# Designing a minibinder against cystatin-B

The target is cystatin-B from the fish Triplophysa, a member of a family of cysteine protease inhibitors.

Target sequence: MSRPVGGYGEEIDLHSEIQGICEKVKPNVEKKADQKFHTFIPLSFIQQIVAGTNYIIKVYVGHAGADECIHVKVFQALSGNGGKLAVHGHQYPKTKADIITTF

The starting binder, a helical chain of 90 residues: MRERALELFRRIGELDPEARREELRSLADLLEGQQSEPIRSIRSAFRSVLESPEGEAEAEMERRLSGLHEEALSIMAFILRVVLEELKAQ

In silico complex, binder last:
């Protein structure tokens, strides 16, 4: 078990900005993970402020109550650059209880 | 946003009212560990609907939606859209 490091903050509950990010990156995450996720609900995230923001988001992807998540790393560019999103990595499968680690 | 969330909730029930109930139960359980006020309000809305008779589910959801602030409404509509798309894919 490890805490977030590398200039990331503490784990934060879902709020509306993160839901928007997840909606936009879902197709790319599915392509990279070679999975089709019918459920894709962010639960929490950690963030690192750089020239832009790196997020690592815990996303629930379980079906019928299954304990299944994916952790997704997303870079969001500064608003002056249009706030473009890039999926930089993922860790799958994970459980809801798995703590977000940096990657 | 309130009207959109209610429409999504109704459409889910039109597909499969029993599946709607099961999804709300799963979502309430999923959100149990969340501490933020928007999420607690959403979880409470799901629980209240689950405690209502099925024939009252939409009226109860409408009542609960009327009490949610904009951030909670946005998250609720997002979640309900996810549920609708999941059921349509079955």
């Amino acid at each position: 078990m490890s805490r977030p490091v590398g200039g990331y903050g503490e784990e934060i509950d879902l709020h509306s900005e993160i839901q928007g990010i997840c909606e936009k990156v879902k197709p790319n995450v599915e392509k990279k993970a070679d999975q089709k996720f019918h459920t894709f609900i962010p639960l929490s995230f950690i963030q690192q402020i750089v020239a832009g923001t790196n997020y690592i988001i815990k996303v629930y992807v379980g079906h019928a109550g299954a304990d299944e998540c994916i952790h997704v790393k997303v870079f969001q560019a500064l608003s002056g650059n249009g706030g473009k999103l890039a999926v930089h990595g993922h860790q799958y499968p994970k459980t809801k209880a798995d703590i977000i680690t940096t990657f | 946003m309130r009207e959109r969330a209610l429409e999504l909730f109704r459409r889910i029930g039109e597909l499969d009212p029993e599946a709607r109930r099961e999804e709300l139960r799963s979502l309430a359980d999923l959100l149990e560990g969340q501490q933020s006020e928007p999420i607690r309000s959403i979880r409470s809305a799901f629980r209240s609907v689950l405690e209502s008779p099925e024939g009252e589910a939409e009226a109860e959801m409408e009542r609960r939606l009327s009490g949610l602030h904009e951030e909670a409404l946005s998250i609720m509509a997002f979640i309900l859209r996810v549920v609708l798309e999941e059921l349509k894919a079955q």

The site on the target spans a helix (S16, Q19, E23), strands (I41 to L43, Y60) and loops that include D13 to H15, H38, T39, H63 and K96. All structures and outcomes here are computed predictions, untested by experiment. Each step makes substitutions in the binder and compares the result with the baseline, the best design so far.

## Step 1: Q34W, R81Q, V82I

Binder Q34 touches target D13 and hydrogen-bonds to the L43 backbone, R81 forms a salt bridge with target E23, and V82 rests on target I41. Introduce Q34W, R81Q and V82I, and predicted binding declines steeply. The variant cannot be placed reliably. Losing the salt bridge may contribute, but the three effects are inseparable.

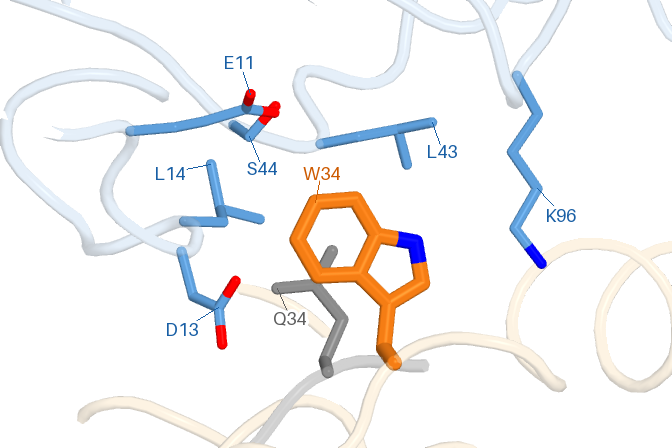
Q34W near target D13, L43 and K96, with the old side chain gray, the new one orange and target residues blue. In every panel, a dashed line is a polar contact in that particular model; the text follows the consensus of the predictions, so the two can differ.

## Step 2: L30E, Q35A

Binder L30 lies against target L43, Y60 and K96, while Q35 bonds through its backbone to target D13. With L30E and Q35A, predicted affinity falls far below the baseline. No dependable pose emerges, plausibly because a carboxylate is costly to bury against leucine and tyrosine.

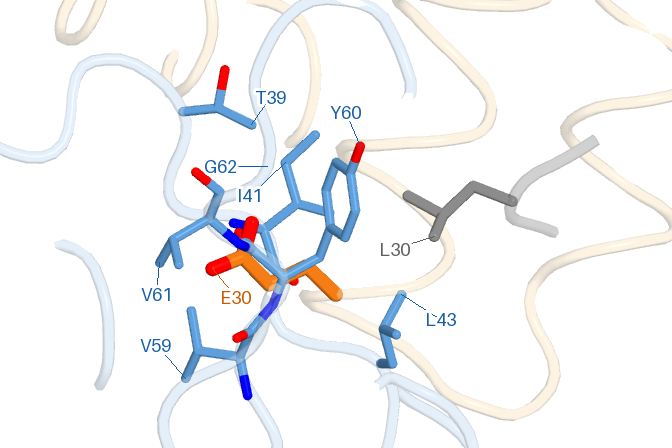
L30E, overlaid on the baseline pose, near target I41, L43 and Y60.

## Step 3: L27K, I39F

Binder L27 and I39 only graze target I41 and L14, respectively. According to the prediction, the L27K, I39F variant binds worse than the baseline. Its position on the target is uncertain, so the contacts offer no explanation.

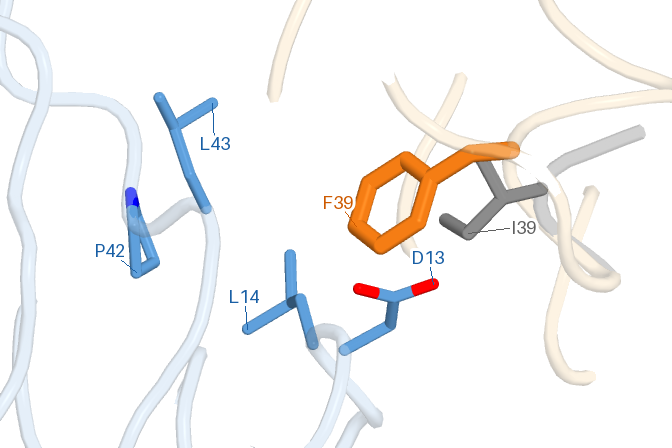
I39F near target D13 and L14.

## Step 4: L30N, S74T

Binder L30 covers the target's L43 and Y60 patch, and S74 hydrogen-bonds to target Q19. Next to the baseline, the L30N, S74T variant is predicted to bind far worse. It finds no clear placement. As in step 2, a polar side chain at 30 may suit this greasy surface poorly.

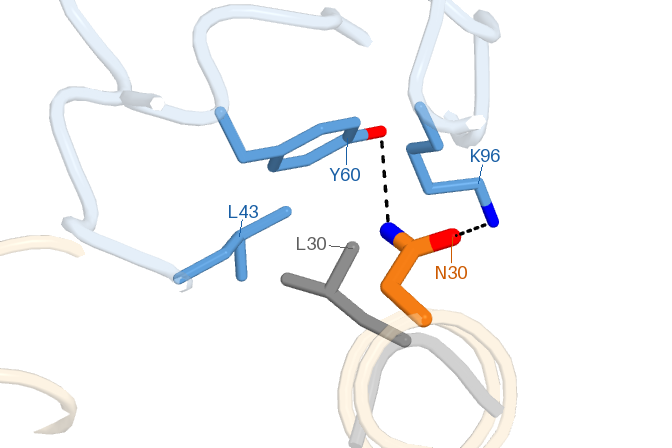
L30N near target L43, Y60 and K96.

## Step 5: S36N, I39A

Binder S36 touches target D13 and bonds to it through the backbone, while I39 skims target L14. The predicted effect of S36N and I39A on affinity is strongly beneficial, and this becomes the baseline.

N36 keeps touching D13 and hydrogen-bonds to the L14 backbone, and A39 settles against L14. Binder E71 gains a bond to target H15, although S74 loses its bonds to Q19. The smaller alanine may let the target loop approach while the longer asparagine secures it, but neither is tested alone.

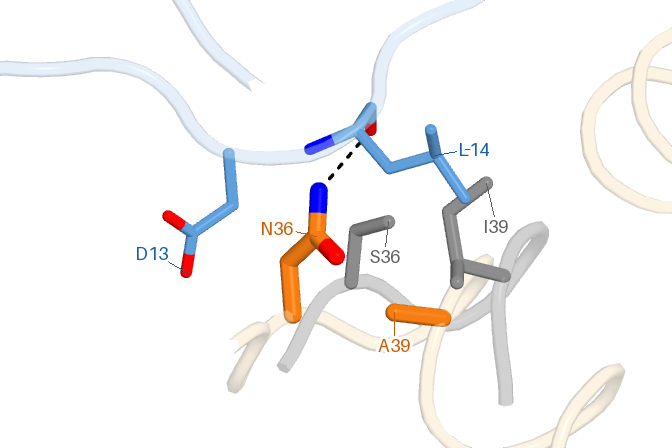
S36N and I39A beside target D13 and L14.

## Step 6: E32H, A39L, E86K

Binder E32 brushes target K96, A39 sits on target L14, and E86 hydrogen-bonds to target T39 and H63. Incorporating E32H, A39L and E86K is expected to reduce affinity sharply. The modelled complex is unreliable. Leucine may crowd L14, and lysine cannot accept hydrogen bonds as glutamate does.

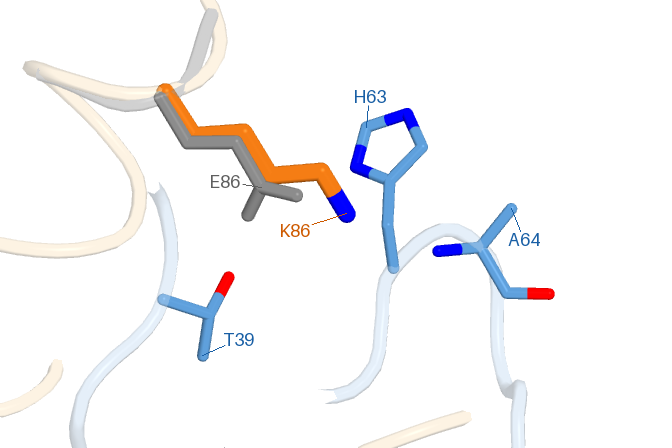
E86K, overlaid on the baseline pose, near target T39, H63 and A64.

## Step 7: I75M, E86Q

Binder I75 nestles against target L14, H15 and S16, while E86 bonds to target T39 and H63. Introduce I75M and E86Q, and the prediction is a large decline in binding. M75 additionally reaches Q19, but Q86 loses the H63 bond. Binder A39 also leaves L14 and E71 loses its H15 bond, suggesting a disturbed fit along that target loop.

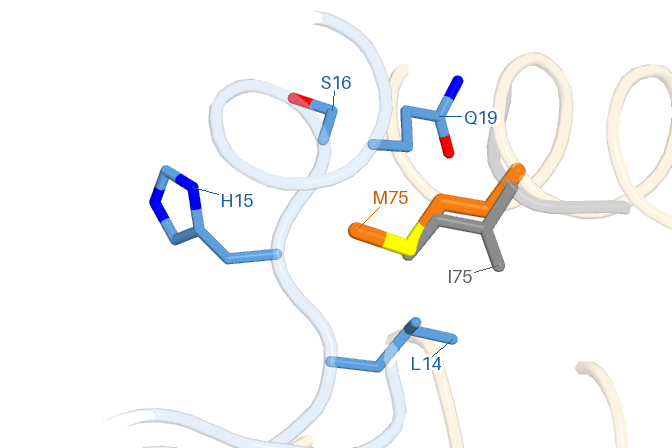
I75M among target L14, H15, S16 and Q19.

## Step 8: L31Q, Q90R

Binder L31 lightly touches target L14 and K96, and Q90 just reaches target H63. With L31Q and Q90R, computed affinity drops far below the baseline. No trustworthy pose results, and such faint original contacts do not explain the loss.

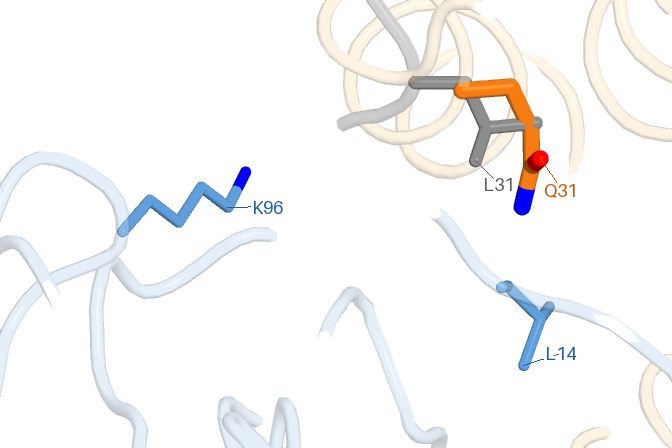
L31Q near target L14 and K96.

## Step 9: E23W, S74K

Binder E23 has no lasting target contact, and S74 now only grazes target S16 and Q19. According to the prediction, the E23W, S74K variant binds better, so both substitutions carry forward.

W23 lies against target Y60, H63 and A64, while binder S26 gains contact with A64 and a bond to the G65 backbone. K74 remains peripheral. The broad indole ring probably supplies the gain by covering additional surface, though it is not tested separately.

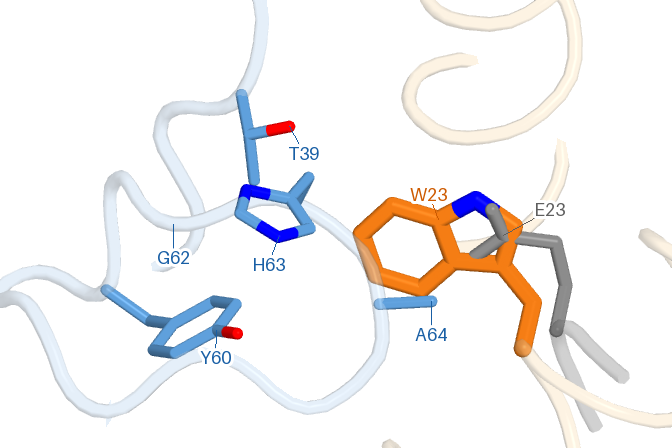
E23W beside target Y60, H63 and A64.

## Step 10: N36H, I79L

Binder N36 touches target D13 and bonds to the L14 backbone, while I79 skims target I41. Next to the baseline, the N36H, I79L variant is predicted to bind about equally well, and it is not adopted. H36 bonds to D13 through its backbone but loses the L14 bond, while L79 meets I41 more fully. These changes may cancel.

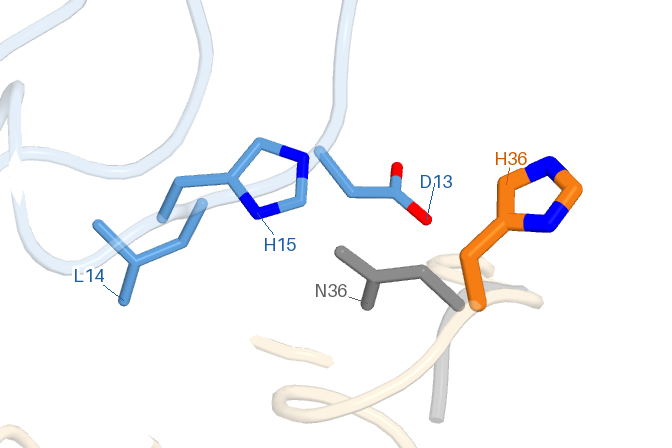
N36H near target D13, L14 and H15.

## Step 11: W23D, L30Y, E86R

Binder W23 covers target Y60, H63 and A64, L30 contacts target L43, Y60 and K96, and E86 now rests on target H38. The predicted effect of W23D, L30Y and E86R is detrimental. Y30 adds hydrogen bonds to target D67 and the E68 backbone, and R86 reaches H63, but D23 scarcely meets the target. Losing the indole's coverage may outweigh the additions.

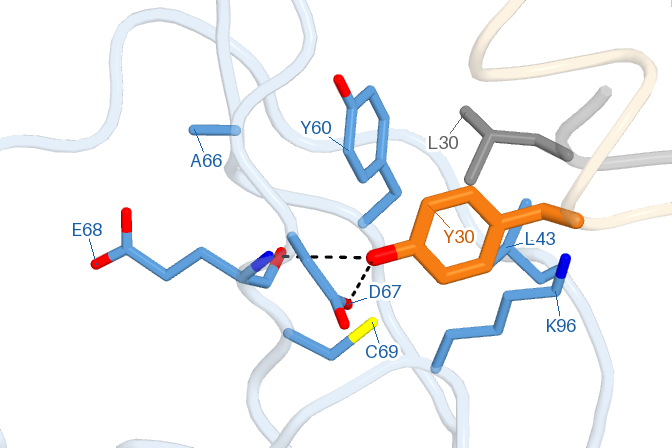
L30Y near target L43, Y60, D67, E68 and K96.

## Step 12: Q34R, E71D

Binder Q34 touches target D13 and bonds to the L14 and L43 backbones, while E71 bonds to target H15 and S16. Incorporating Q34R and E71D is expected to reduce affinity. R34 forms a salt bridge with D13 but loses the backbone bonds and approaches target K58, a likely source of repulsion. The shorter D71 holds S16 but misses H15.

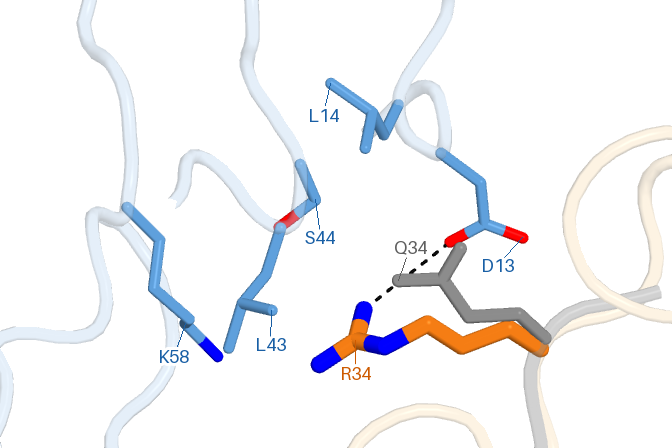
Q34R near target D13, L43 and K58.

## Step 13: L30W, P38F

Binder L30 contacts target L43, Y60 and K96, and P38 brushes target L14. Introduce L30W and P38F, and modelled binding declines severely. The binder has no well-defined position. Tryptophan may be too bulky here, or replacing proline may reshape the start of its helix.

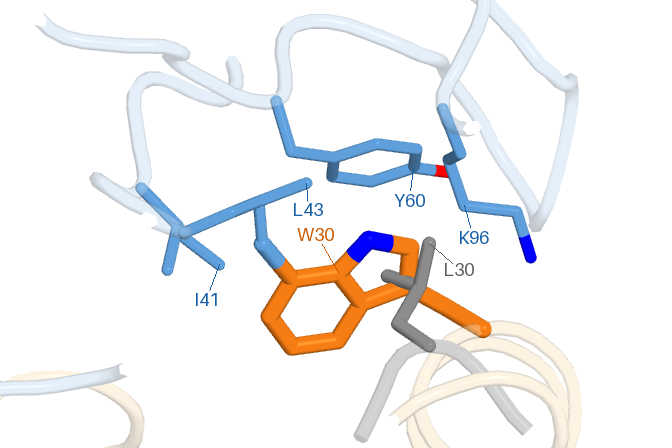
L30W near target L43, Y60 and K96.

## Step 14: W23F, E71S

Binder W23 lies on target Y60, H63 and A64, and E71 bonds to target H15 and S16. With W23F and E71S, predicted affinity falls far below the baseline. F23 holds no steady contact and S71 only grazes S16. Both smaller side chains seem to lack the necessary reach.

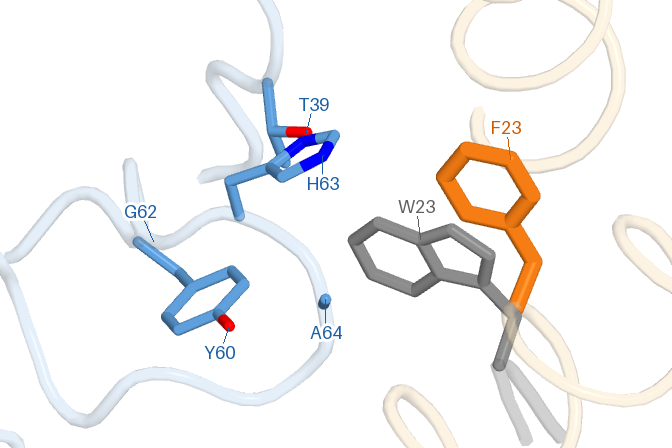
W23F near target Y60, H63 and A64.

## Step 15: W23K, Q34Y, E85R

Binder W23 covers the target's Y60 patch, Q34 bonds to the target's L14 and L43 backbones, and E85 has no stable contact. According to the prediction, the W23K, Q34Y, E85R variant binds much like the baseline, which stays.

K23 bonds to target T39, Y34 rests against D13, L43 and K96, and R85 forms a salt bridge with target E23. These gains may offset the loss of the tryptophan and of binder S26's contacts.

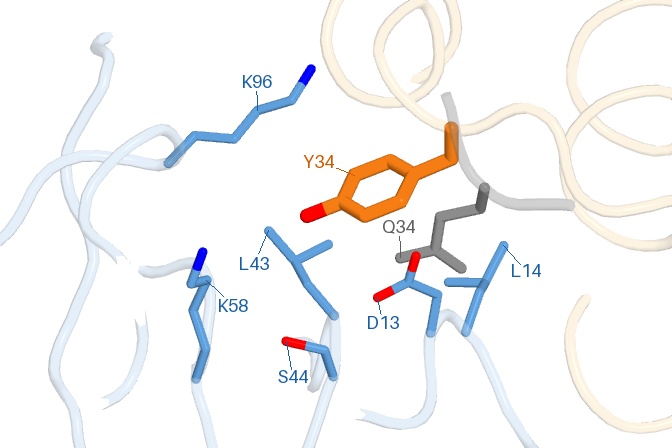
Q34Y near target D13, L43 and K96.

## Step 16: L27W, F78L

Binder L27 skims target I41, while F78 spans target Q19, E23 and P42. Next to the baseline, the L27W, F78L variant is predicted to bind far worse. Its docking is uncertain. Leucine may underfill the ring's space between helix and strand, or tryptophan may crowd the interface.

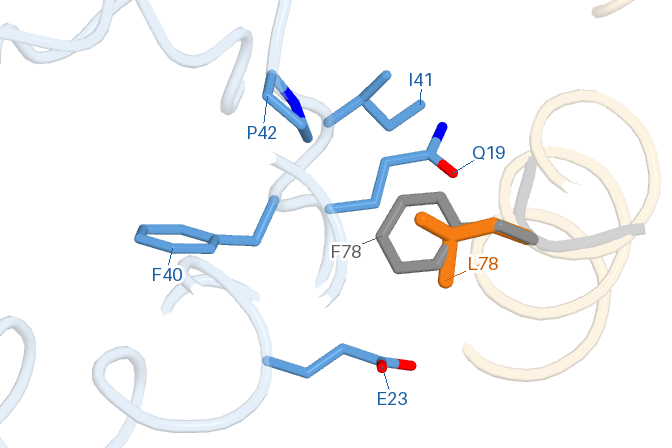
F78L, overlaid on the baseline pose, near target Q19, E23 and P42.

## Step 17: Q34Y, S52V, M76L

Binder Q34 touches target D13 and bonds to the L14 and L43 backbones, whereas S52 and M76 make no sustained target contact. The predicted effect of Q34Y, S52V and M76L is beneficial, giving a new baseline.

Y34 again lies against D13, L43 and K96, this time with binder W23 retained. Binder N36 gains a bond to the D13 backbone, and E32 bonds through its backbone to K96. The uncharged ring likely suits this mixed surface, although V52 and L76, still out of contact, could help through the fold.

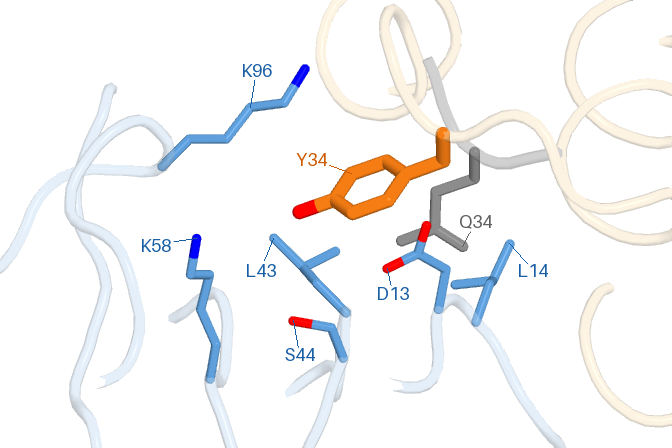
Q34Y beside target D13, L43, K58 and K96.

## Step 18: E32R, I75F

Binder E32 bonds through its backbone to target K96, and I75 fits against target L14, H15 and S16. Incorporating E32R and I75F is expected to reduce affinity greatly, so the baseline stands. R32 hardly touches K96, possibly repelled by it. F75 trades H15 and S16 for Q19, and binder N36 loses its L14 bond, suggesting that the ring displaces the loop.

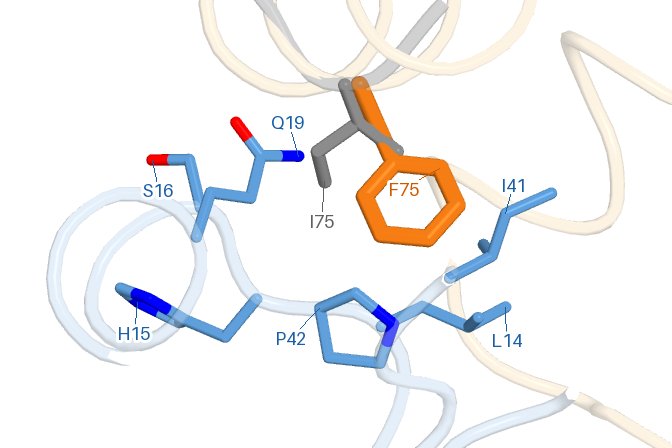
I75F among target L14, H15, S16 and Q19.

## What this target wants from a binder

The best design comes from step 17 and carries E23W, Q34Y, S36N, I39A, S52V, S74K and M76L. It has a confidently modelled interface and is predicted to bind far better than the start.

Final sequence: MRERALELFRRIGELDPEARREWLRSLADLLEGYQNEPARSIRSAFRSVLEVPEGEAEAEMERRLSGLHEEALKILAFILRVVLEELKAQ

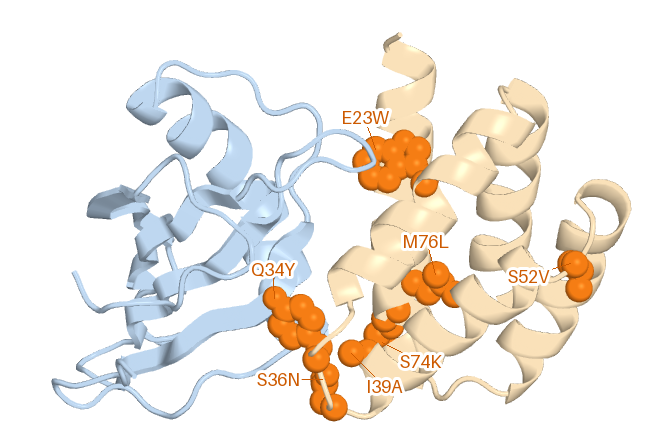
The final complex, with the target pale blue, the binder pale orange and side chains that differ from the start as orange spheres.

Since substitutions come in groups, each preference is an inference. The predictions favor hydrophobic coverage by the binder: tryptophan at 23 over target Y60, H63 and A64, leucine at 30 and tyrosine at 34 around target L43, and phenylalanine at 78 against target P42. Along the target's D13 to S16 stretch, they favor a close fit, with a hydrogen-bonding residue such as asparagine at 36, small alanine at 39, glutamate at 71 and isoleucine at 75. Binder R81 pairs with target E23, and E86 bonds to target H63.

The predictions argue against small polar or acidic residues at binder position 30, extra bulk at 39 or 75, shorter side chains at 71, replacing the glutamate at 86, and positive charge beside target K58 or K96.